Student: The target is a pentapeptide repeat-containing protein from Burkholderiales.

Target sequence: MLYEGERFETSLRKPAGWNDHIYRYCEFIGIDTEGGNVDSTFIGCTIERCTWYWGLFNCALFVNVKFTDCTFRGTSFAGCKFVECEFVDCHFVKDNLNGVCSFNDNAWYKCTQTRCPGLEAEFLSRPPASRRPVAKYAKGRA

Starting minibinder: MELVRRIVKKMSREEVVKLVYEARDAIINLSILKERRKEARERRGEEASEEDRKIDEMLRKMIRIAFEIGKIARARVR

Backbone model:
């Protein structure tokens, strides 16, 4: 489904959800998600003060999206593409089983981050060309 | 889902935690497969097949199950 220019505060209203949708120029504010996956396409969106606990960002596409003051607890990002995205004051923290956030096979094109502990290493360890990784550091934890 | 909860509640805490992380690893691998299949079919100019839809359905179910197992594991940590 396509959503355009929508503002979602506190919760996604049905039939909206994090899966199988296209969001253009939408705002997502203060939404707490426990579990589930994110595989939608987000274009020109803003995502503010949202929290994911045990989330899975799988095969999602983010183009010109700004994440501000978001928290990801024990959340995995696999096969996602981030194009011209900005992350400001985002936190990637452990869950209560000491599970860390993980990043696998993502592509980052012209993205920036400011004060996002846990994301710095991902930007430094991955080149923008996404064909094949030569470094084993991101691999061995799966 | 009630069957999964009953089985998991009979497992030790250590077994449940191991199961949670094994499930997340499987979900990650299936997500990578989904993305690689998508990229390959786009290079061929093809649309999603029935197999691609089955992969999506399987992935969705696995995520739901892993989340429920994780809830049980979290309750035991307190």
């Amino acid at each position: 489904m396509l959503y355009e220019g929508e503002r979602f505060e506190t919760s996604l209203r049905k039939p909206a959800g994090w899966n199988d949708h296209i969001y253009r120029y939408c705002e997502f504010i203060g939404i707490d998600t426990e579990g589930g996956n994110v595989d939608s396409t987000f274009i020109g969106c803003t995502i503010e003060r949202c929290t994911w606990y045990w989330g899975l960002f799988n095969c999602a596409l983010f183009v010109n999206v700004k994440f501000t003051d978001c928290t990801f607890r024990g959340t995995s990002f696999a096969g996602c593409k981030f194009v011209e995205c900005e992350f400001v004051d985002c936190h990637f923290v452990k869950d209560n089983l000491n599970g860390v956030c993980s990043f696998n096979d993502n592509a980052w094109y012209k993205c920036t981050q400011t004060r996002c502990p846990g994301l710095e290493a991902e930007f430094l360890s991955r080149p923008p060309a996404s064909r094949r990784p030569v470094a084993k550091y991101a691999k061995g934890r799966a | 889902m009630e069957l999964v909860r009953r089985i998991v509640k009979k497992m030790s805490r250590e077994e449940v935690v191991k199961l949670v992380y094994e499930a997340r690893d499987a979900i990650i691998n299936l997500s990578i497969l989904k993305e690689r299949r998508k990229e390959a079919r786009e290079r061929r100019g093809e649309e999603a097949s029935e197999e691609d839809r089955k992969i999506d359905e399987m992935l969705r179910k696995m995520i739901r199950i892993a989340f429920e197992i994780g809830k049980i594991a979290r309750a035991r940590v307190r």

Tutor: Every structure and outcome here comes from computation, not from measured binding.

Student: What happens on changing the binder's isoleucine 28 to threonine?

Tutor: Predicted affinity is about level, so the starting design remains the baseline. That design has no reliable placement on the target. Thr28 rests against target Ala78 in the mutant, but with no evident benefit.

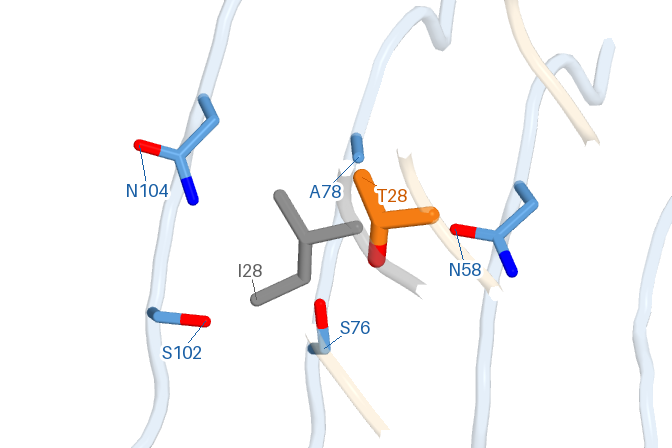
Isoleucine 28 to threonine near target Asn58, Ser76 and Ala78, with the old side chain gray, the new one orange and target residues blue. Each close-up shows one of several predicted models, with close polar atoms joined by dashes; the discussion ignores those that don't recur across predictions.

Student: And arginine 24 to phenylalanine?

Tutor: Predicted affinity falls. An aromatic ring replaces a positive charge on the binder's second helix, but neither design docks convincingly, so contacts cannot explain the loss.

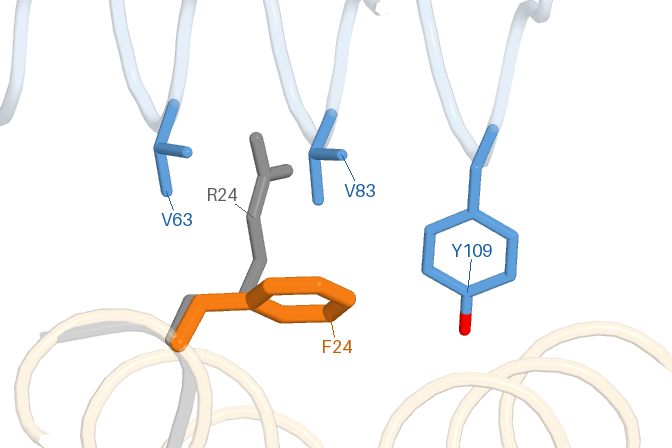
Arginine 24 to phenylalanine, with the old binder laid onto the new pose, near target Val63, Val83 and Tyr109.

Student: What about phenylalanine 67 to histidine, on the third helix?

Tutor: Again predicted affinity falls. The ring becomes smaller and more polar, but the binder's position is still uncertain, and so is the cause.

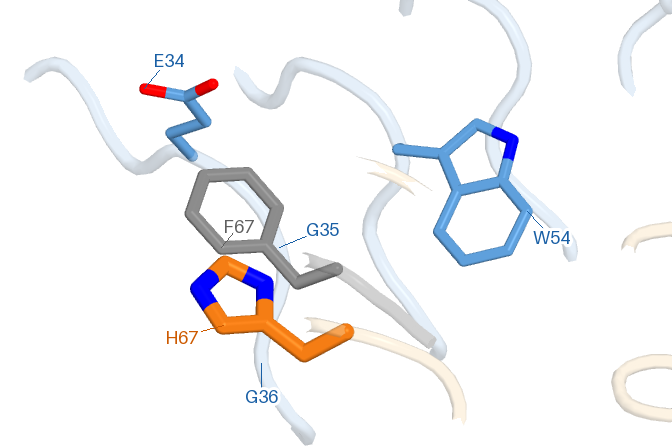
Phenylalanine 67 to histidine, with target Glu34, Gly35, Gly36 and Trp54.

Student: Suppose we combine isoleucine 27 to valine, glutamate 35 to glutamine and arginine 44 to lysine?

Tutor: Predicted affinity rises, and this mutant becomes the baseline. The second helix now has a defined seat, with Val27 against target Leu56 and Gln35 against target Gly79, while Lys44 makes no lasting contact. A smaller hydrophobic group or the removal of a negative charge may help, but neither is tested alone.

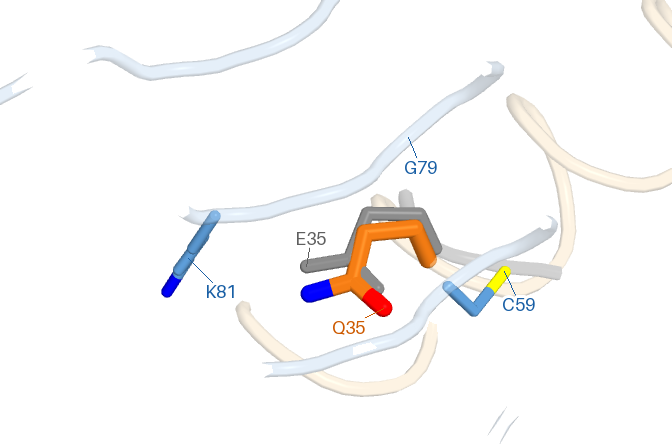
Glutamate 35 to glutamine, with target Cys59, Gly79 and Lys81.

Student: How about arginine 24 to isoleucine, glutamate 39 to aspartate and arginine 74 to tyrosine?

Tutor: Predicted affinity falls sharply, and the docking becomes unreliable. In the baseline, Arg24 hydrogen-bonds to the target backbone at Gly74 and Val100, and Glu39 forms a salt bridge with target Lys81. Binder Arg74 pairs with target Glu34 and lies against Tyr53, Trp54 and Asn96. Disturbing all these polar anchors together is probably too much.

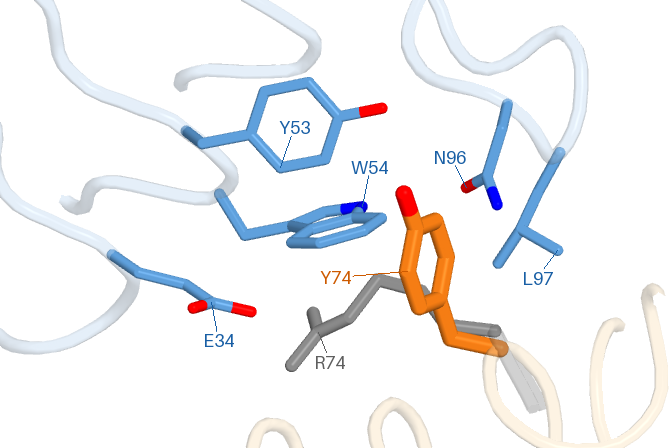
Arginine 74 to tyrosine, with the mutant laid onto the earlier pose, near target Glu34, Tyr53, Trp54 and Asn96.

Student: What does glutamate 39 to arginine do?

Tutor: It makes predicted affinity fall, leaving no trustworthy pose. The salt bridge to target Lys81 needs an acidic partner, and a positive arginine would likely repel that lysine.

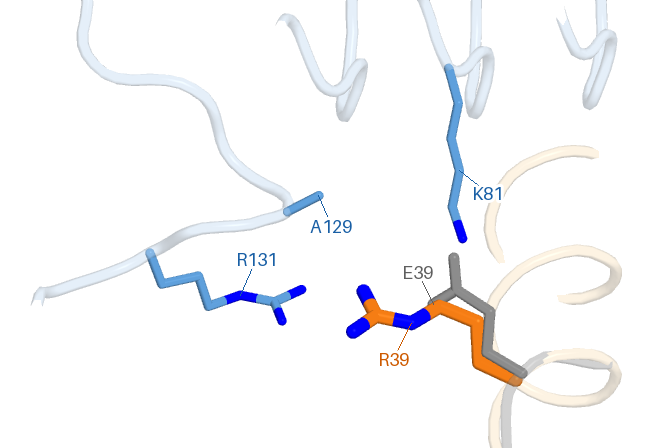
Glutamate 39 to arginine, with target Lys81, Ala129 and Arg131.

Student: And valine 20 to phenylalanine, on the second helix?

Tutor: Predicted affinity rises, so Phe20 joins the baseline. Valine only grazes target Leu97, whereas the larger ring reaches target Trp54, plausibly a good aromatic partner. The binder also shifts: Val17 meets target Leu97, and Arg24 and Ile28 meet target Leu56. In exchange, Tyr21 leaves target Gly99 and Ile28 leaves target Ser76.

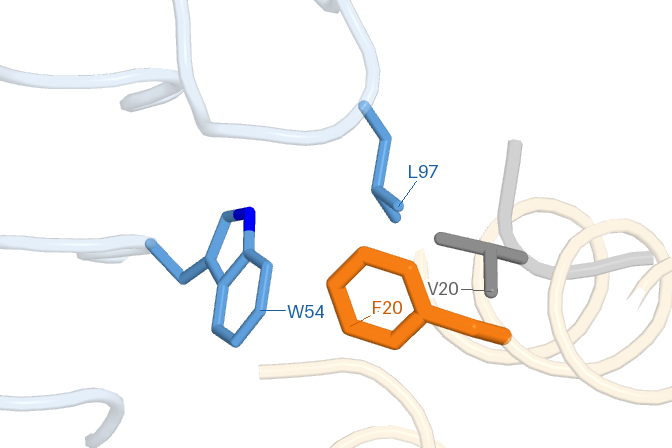
Valine 20 to phenylalanine, with target Trp54 and Leu97.

Student: What comes of arginine 24 to histidine?

Tutor: A large fall in predicted affinity. Histidine still touches target Leu56, but hydrogen-bonds to target Ser76 instead of the Gly74 backbone. The binder moves, its Ser31 gaining a bond to target Asn58 and its Arg78 losing contact with target Tyr53. In this baseline, arginine's reach may support a better alignment.

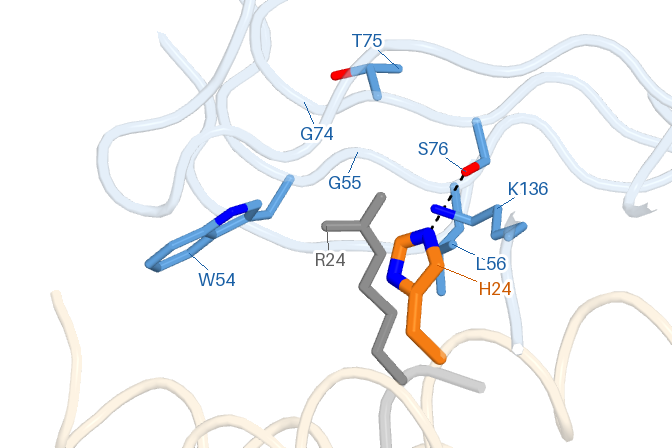
Arginine 24 to histidine, with target Leu56, Gly74 and Ser76.

Student: Take arginine 24 to lysine, serine 31 to threonine and glutamate 39 to aspartate. How does that mutant fare?

Tutor: Its predicted affinity falls. Lys24 stays on target Leu56 but trades the Gly74 backbone bond for one to Ser76. Thr31 touches target Asn58 as serine does, and the shorter Asp39 loses the salt bridge to target Lys81. Every charge is preserved, which suggests that length and shape matter too.

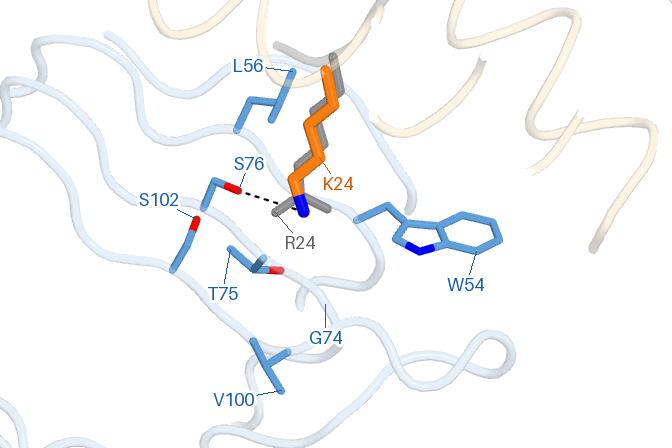
Arginine 24 to lysine, with target Leu56, Gly74 and Ser76.

Student: What about phenylalanine 20 to isoleucine, arginine 60 to glutamine and glycine 70 to phenylalanine?

Tutor: Predicted affinity falls steeply. Ile20 gives up the contact with target Trp54, and binder position 60 has no stable partner either way. Arg24 loses its bond to target Gly74, and Ile28 comes off target Leu56. The new Phe70 reaches target Trp54 and Leu56, but that does not rescue the combination.

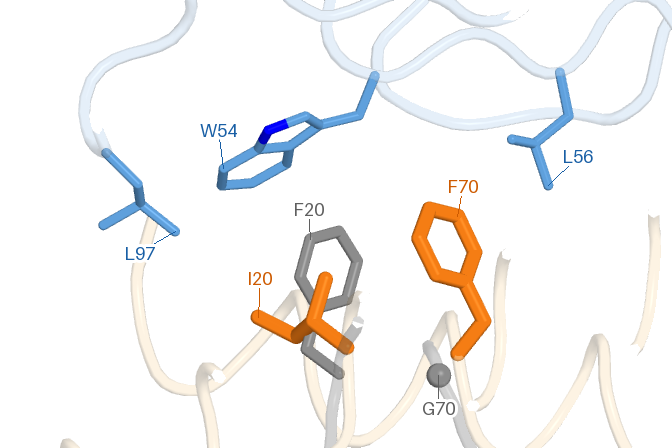
Phenylalanine 20 to isoleucine and glycine 70 to phenylalanine, with target Trp54, Leu56 and Leu97.

Student: And isoleucine 32 to leucine?

Tutor: Predicted affinity rises, and Leu32 is carried forward. Both isomers sit against target Ala78, so the new contacts lie elsewhere: Ile28 touches target Ser76, and Arg74 regains its salt bridge with target Glu34. Moving the side chain's branch point may let the helices settle more favorably.

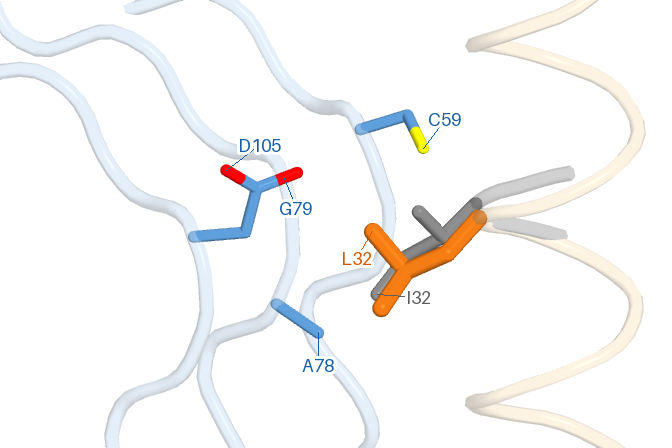
Isoleucine 32 to leucine, with target Cys59, Ala78 and Gly79.

Student: What follows from arginine 24 to asparagine, arginine 36 to valine and glutamate 39 to leucine?

Tutor: Predicted affinity falls a long way, and no dependable pose remains. Baseline Arg24 bonds to the target backbone at Trp54, Gly55 and Gly74, while Arg36 and Glu39 pair with target Asp105 and Lys81, respectively. Valine and leucine cannot form salt bridges, and asparagine is much shorter than arginine, but their shares of the loss are unknown.

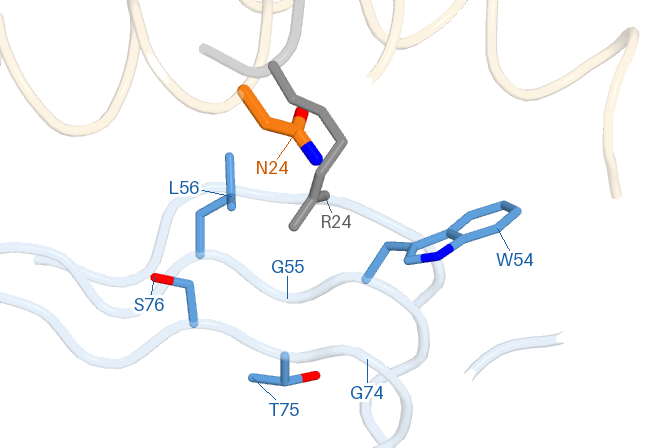
Arginine 24 to asparagine, with target Trp54, Gly55, Leu56 and Gly74.

Student: How about leucine 3 to glutamate, isoleucine 28 to threonine and phenylalanine 67 to leucine?

Tutor: Predicted affinity rises, and all three enter the baseline. Where Ile28 leans on target Leu56 and Ser76, Thr28 nestles against Asn58 and hydrogen-bonds to it. Leu67 keeps target Gly36 and exchanges Leu56 for Asn37, while Glu3, on the first helix, has no regular target partner. Arg24 loses its bond to target Gly55, and Leu32 loosens from target Ala78. Threonine's new bond may help, but that substitution alone is neutral in the starting design, so the credit stays with the group.

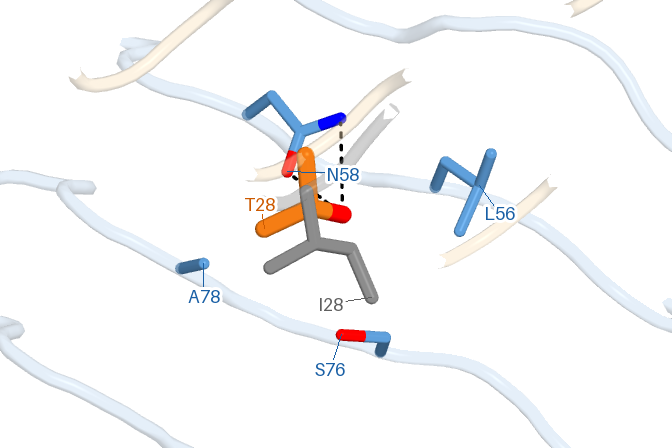
Isoleucine 28 to threonine, with target Leu56, Asn58 and Ser76.

Student: What does phenylalanine 20 to histidine do?

Tutor: Predicted affinity falls. Both rings lie against target Trp54, so the contacts alone do not explain it. Perhaps the smaller, more polar histidine covers the tryptophan less well.

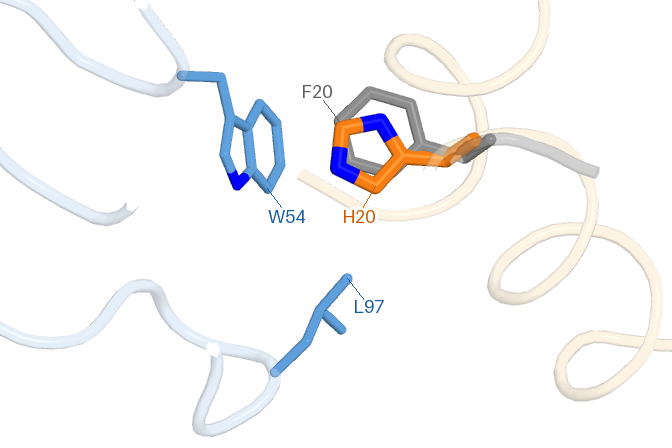
Phenylalanine 20 to histidine, with target Trp54 and Leu97.

Student: And phenylalanine 20 to isoleucine by itself?

Tutor: Here predicted affinity falls heavily. Ile20 misses target Trp54 and only brushes Leu97. Binder Arg24 also loses Trp54, picking up target Ser76, and Tyr21 slips off target Leu97. With the valine and histidine results, this suggests that the site prefers a large, nonpolar ring.

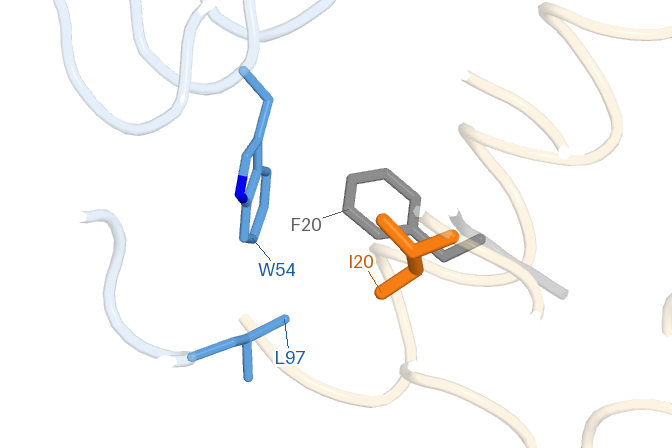
Phenylalanine 20 to isoleucine, with target Trp54 and Leu97.

Student: Suppose we make threonine 28 to asparagine, glutamine 35 to isoleucine and arginine 78 to alanine?

Tutor: The fall in predicted affinity is large. Asn28 leaves target Asn58 for Ser76 and Ala78, while Ile35 touches target Cys59 as glutamine does. At the binder's tail, alanine forfeits arginine's salt bridge to target Glu34 and its packing against Tyr53 and Trp54. The pose shifts, adding hydrogen bonds to target Gly99 and Asn58 but separating Arg24 from target Trp54. The losses at binder positions 28 and 78 are both plausible causes.

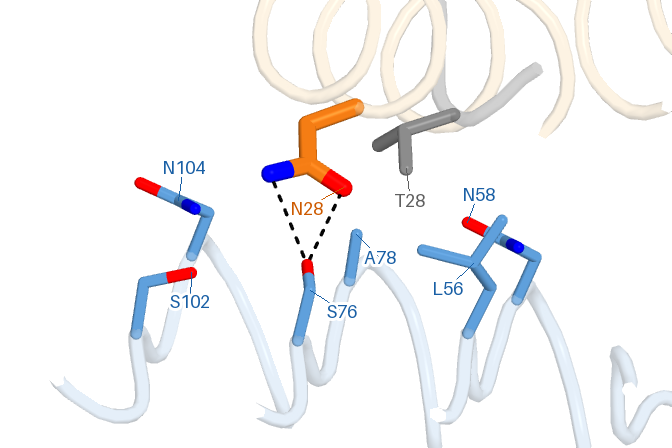
Threonine 28 to asparagine, with target Asn58, Ser76 and Ala78.

Student: What about threonine 28 to serine?

Tutor: Predicted affinity falls. Serine keeps the hydrogen bond to target Asn58 but loses the packing, which suggests that threonine's methyl group contributes. Farther away, Leu67 no longer presses on target Gly36, nor Arg74 on target Glu34.

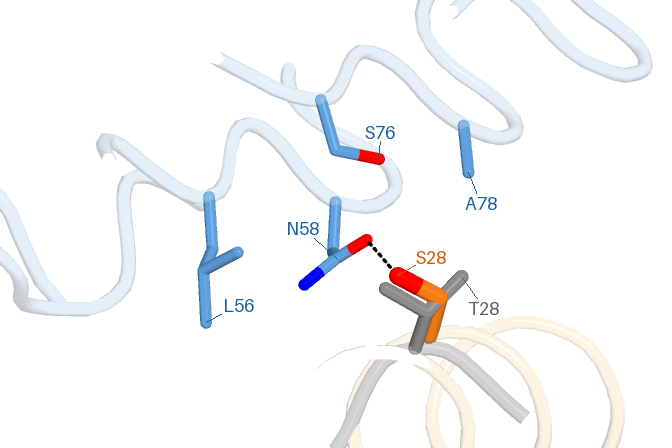
Threonine 28 to serine, with target Leu56, Asn58 and Ser76.

Student: And leucine 32 to tryptophan, leucine 67 to methionine and arginine 74 to tyrosine?

Tutor: Predicted affinity falls sharply. Leu32 only skims the target, whereas Trp32 reaches target Pro133 and Tyr137, and Met67 keeps leucine's partners. Tyr74 replaces the salt bridge to target Glu34 with a hydrogen bond, Tyr21 loses its bond to target Asp95, and Val77 moves from target Leu97 to Trp54. The lost polar pairings may outweigh the added packing, though no substitution is isolated.

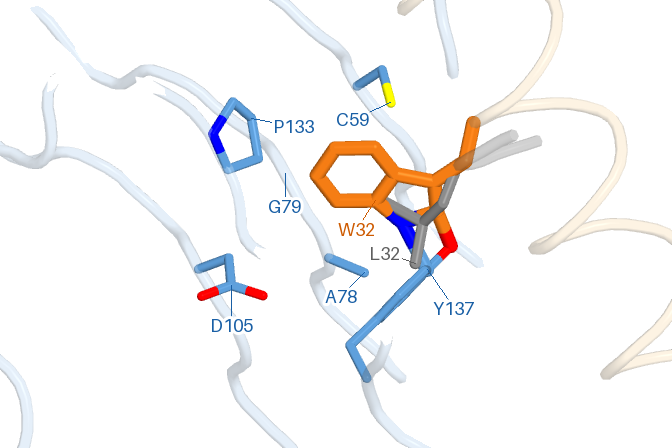
Leucine 32 to tryptophan, with target Ala78, Pro133 and Tyr137.

Student: What does arginine 24 to histidine do in the present baseline?

Tutor: Predicted affinity is essentially unchanged, and the baseline keeps arginine. His24 lacks the backbone bonds to target Trp54 and Gly74 but still lies against Trp54 and Leu56. Earlier, this substitution shifts the pose and costs a great deal, so the intervening changes may have made those bonds dispensable.

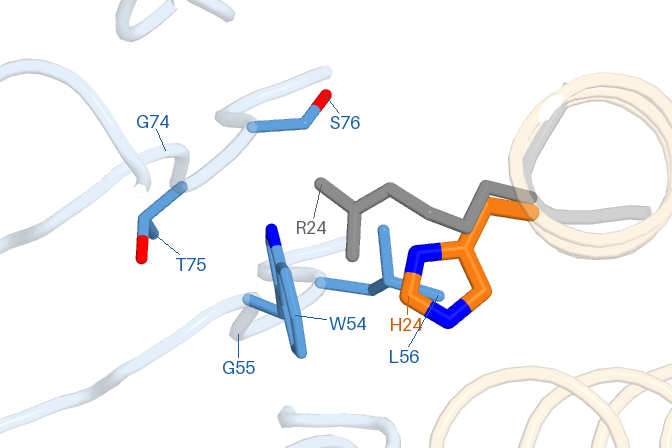
Arginine 24 to histidine, with target Trp54, Leu56 and Gly74.

Student: Which design comes out best overall?

Tutor: The current baseline, with a confidently modelled interface and predicted affinity far above the start. It carries leucine 3 to glutamate, valine 20 to phenylalanine, isoleucine 27 to valine, isoleucine 28 to threonine, isoleucine 32 to leucine, glutamate 35 to glutamine, arginine 44 to lysine and phenylalanine 67 to leucine.

Final sequence: MEEVRRIVKKMSREEVVKLFYEARDAVTNLSLLKQRRKEARERKGEEASEEDRKIDEMLRKMIRIALEIGKIARARVR

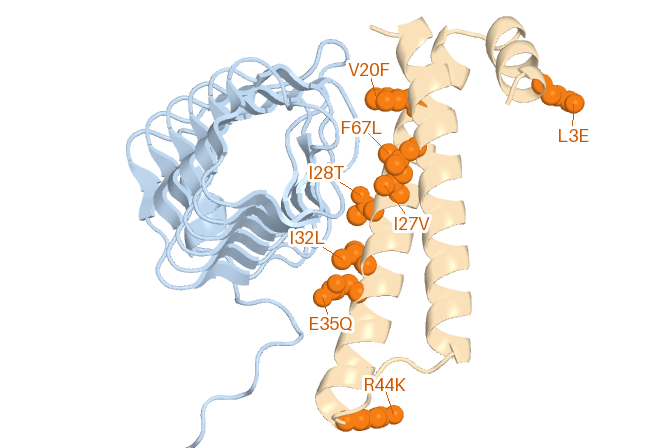
The final complex, with the target pale blue, the binder pale orange and side chains that differ from the start as orange spheres.

Student: So what does this target want from a binder?

Tutor: The predictions favor two helices covering target Trp54, Leu56 and Leu97, supported by polar pairings. Single substitutions give the clearest preferences: a nonpolar aromatic ring at binder position 20 for target Trp54, threonine's hydroxyl and methyl at 28 for target Asn58, glutamate at 39 for target Lys81, and leucine over isoleucine at 32.

Arginines at 74 and 78 appear to suit target Glu34 and Trp54, although that evidence comes from combined substitutions, as it does for binder Val27, Gln35 and Leu67. Arginine is the most dependable choice at 24, where histidine matches it only in the final setting.

The predictions disfavor branched aliphatic residues at 20, a positive charge at 39, and combinations that strip away salt bridges, even when they add contacts elsewhere.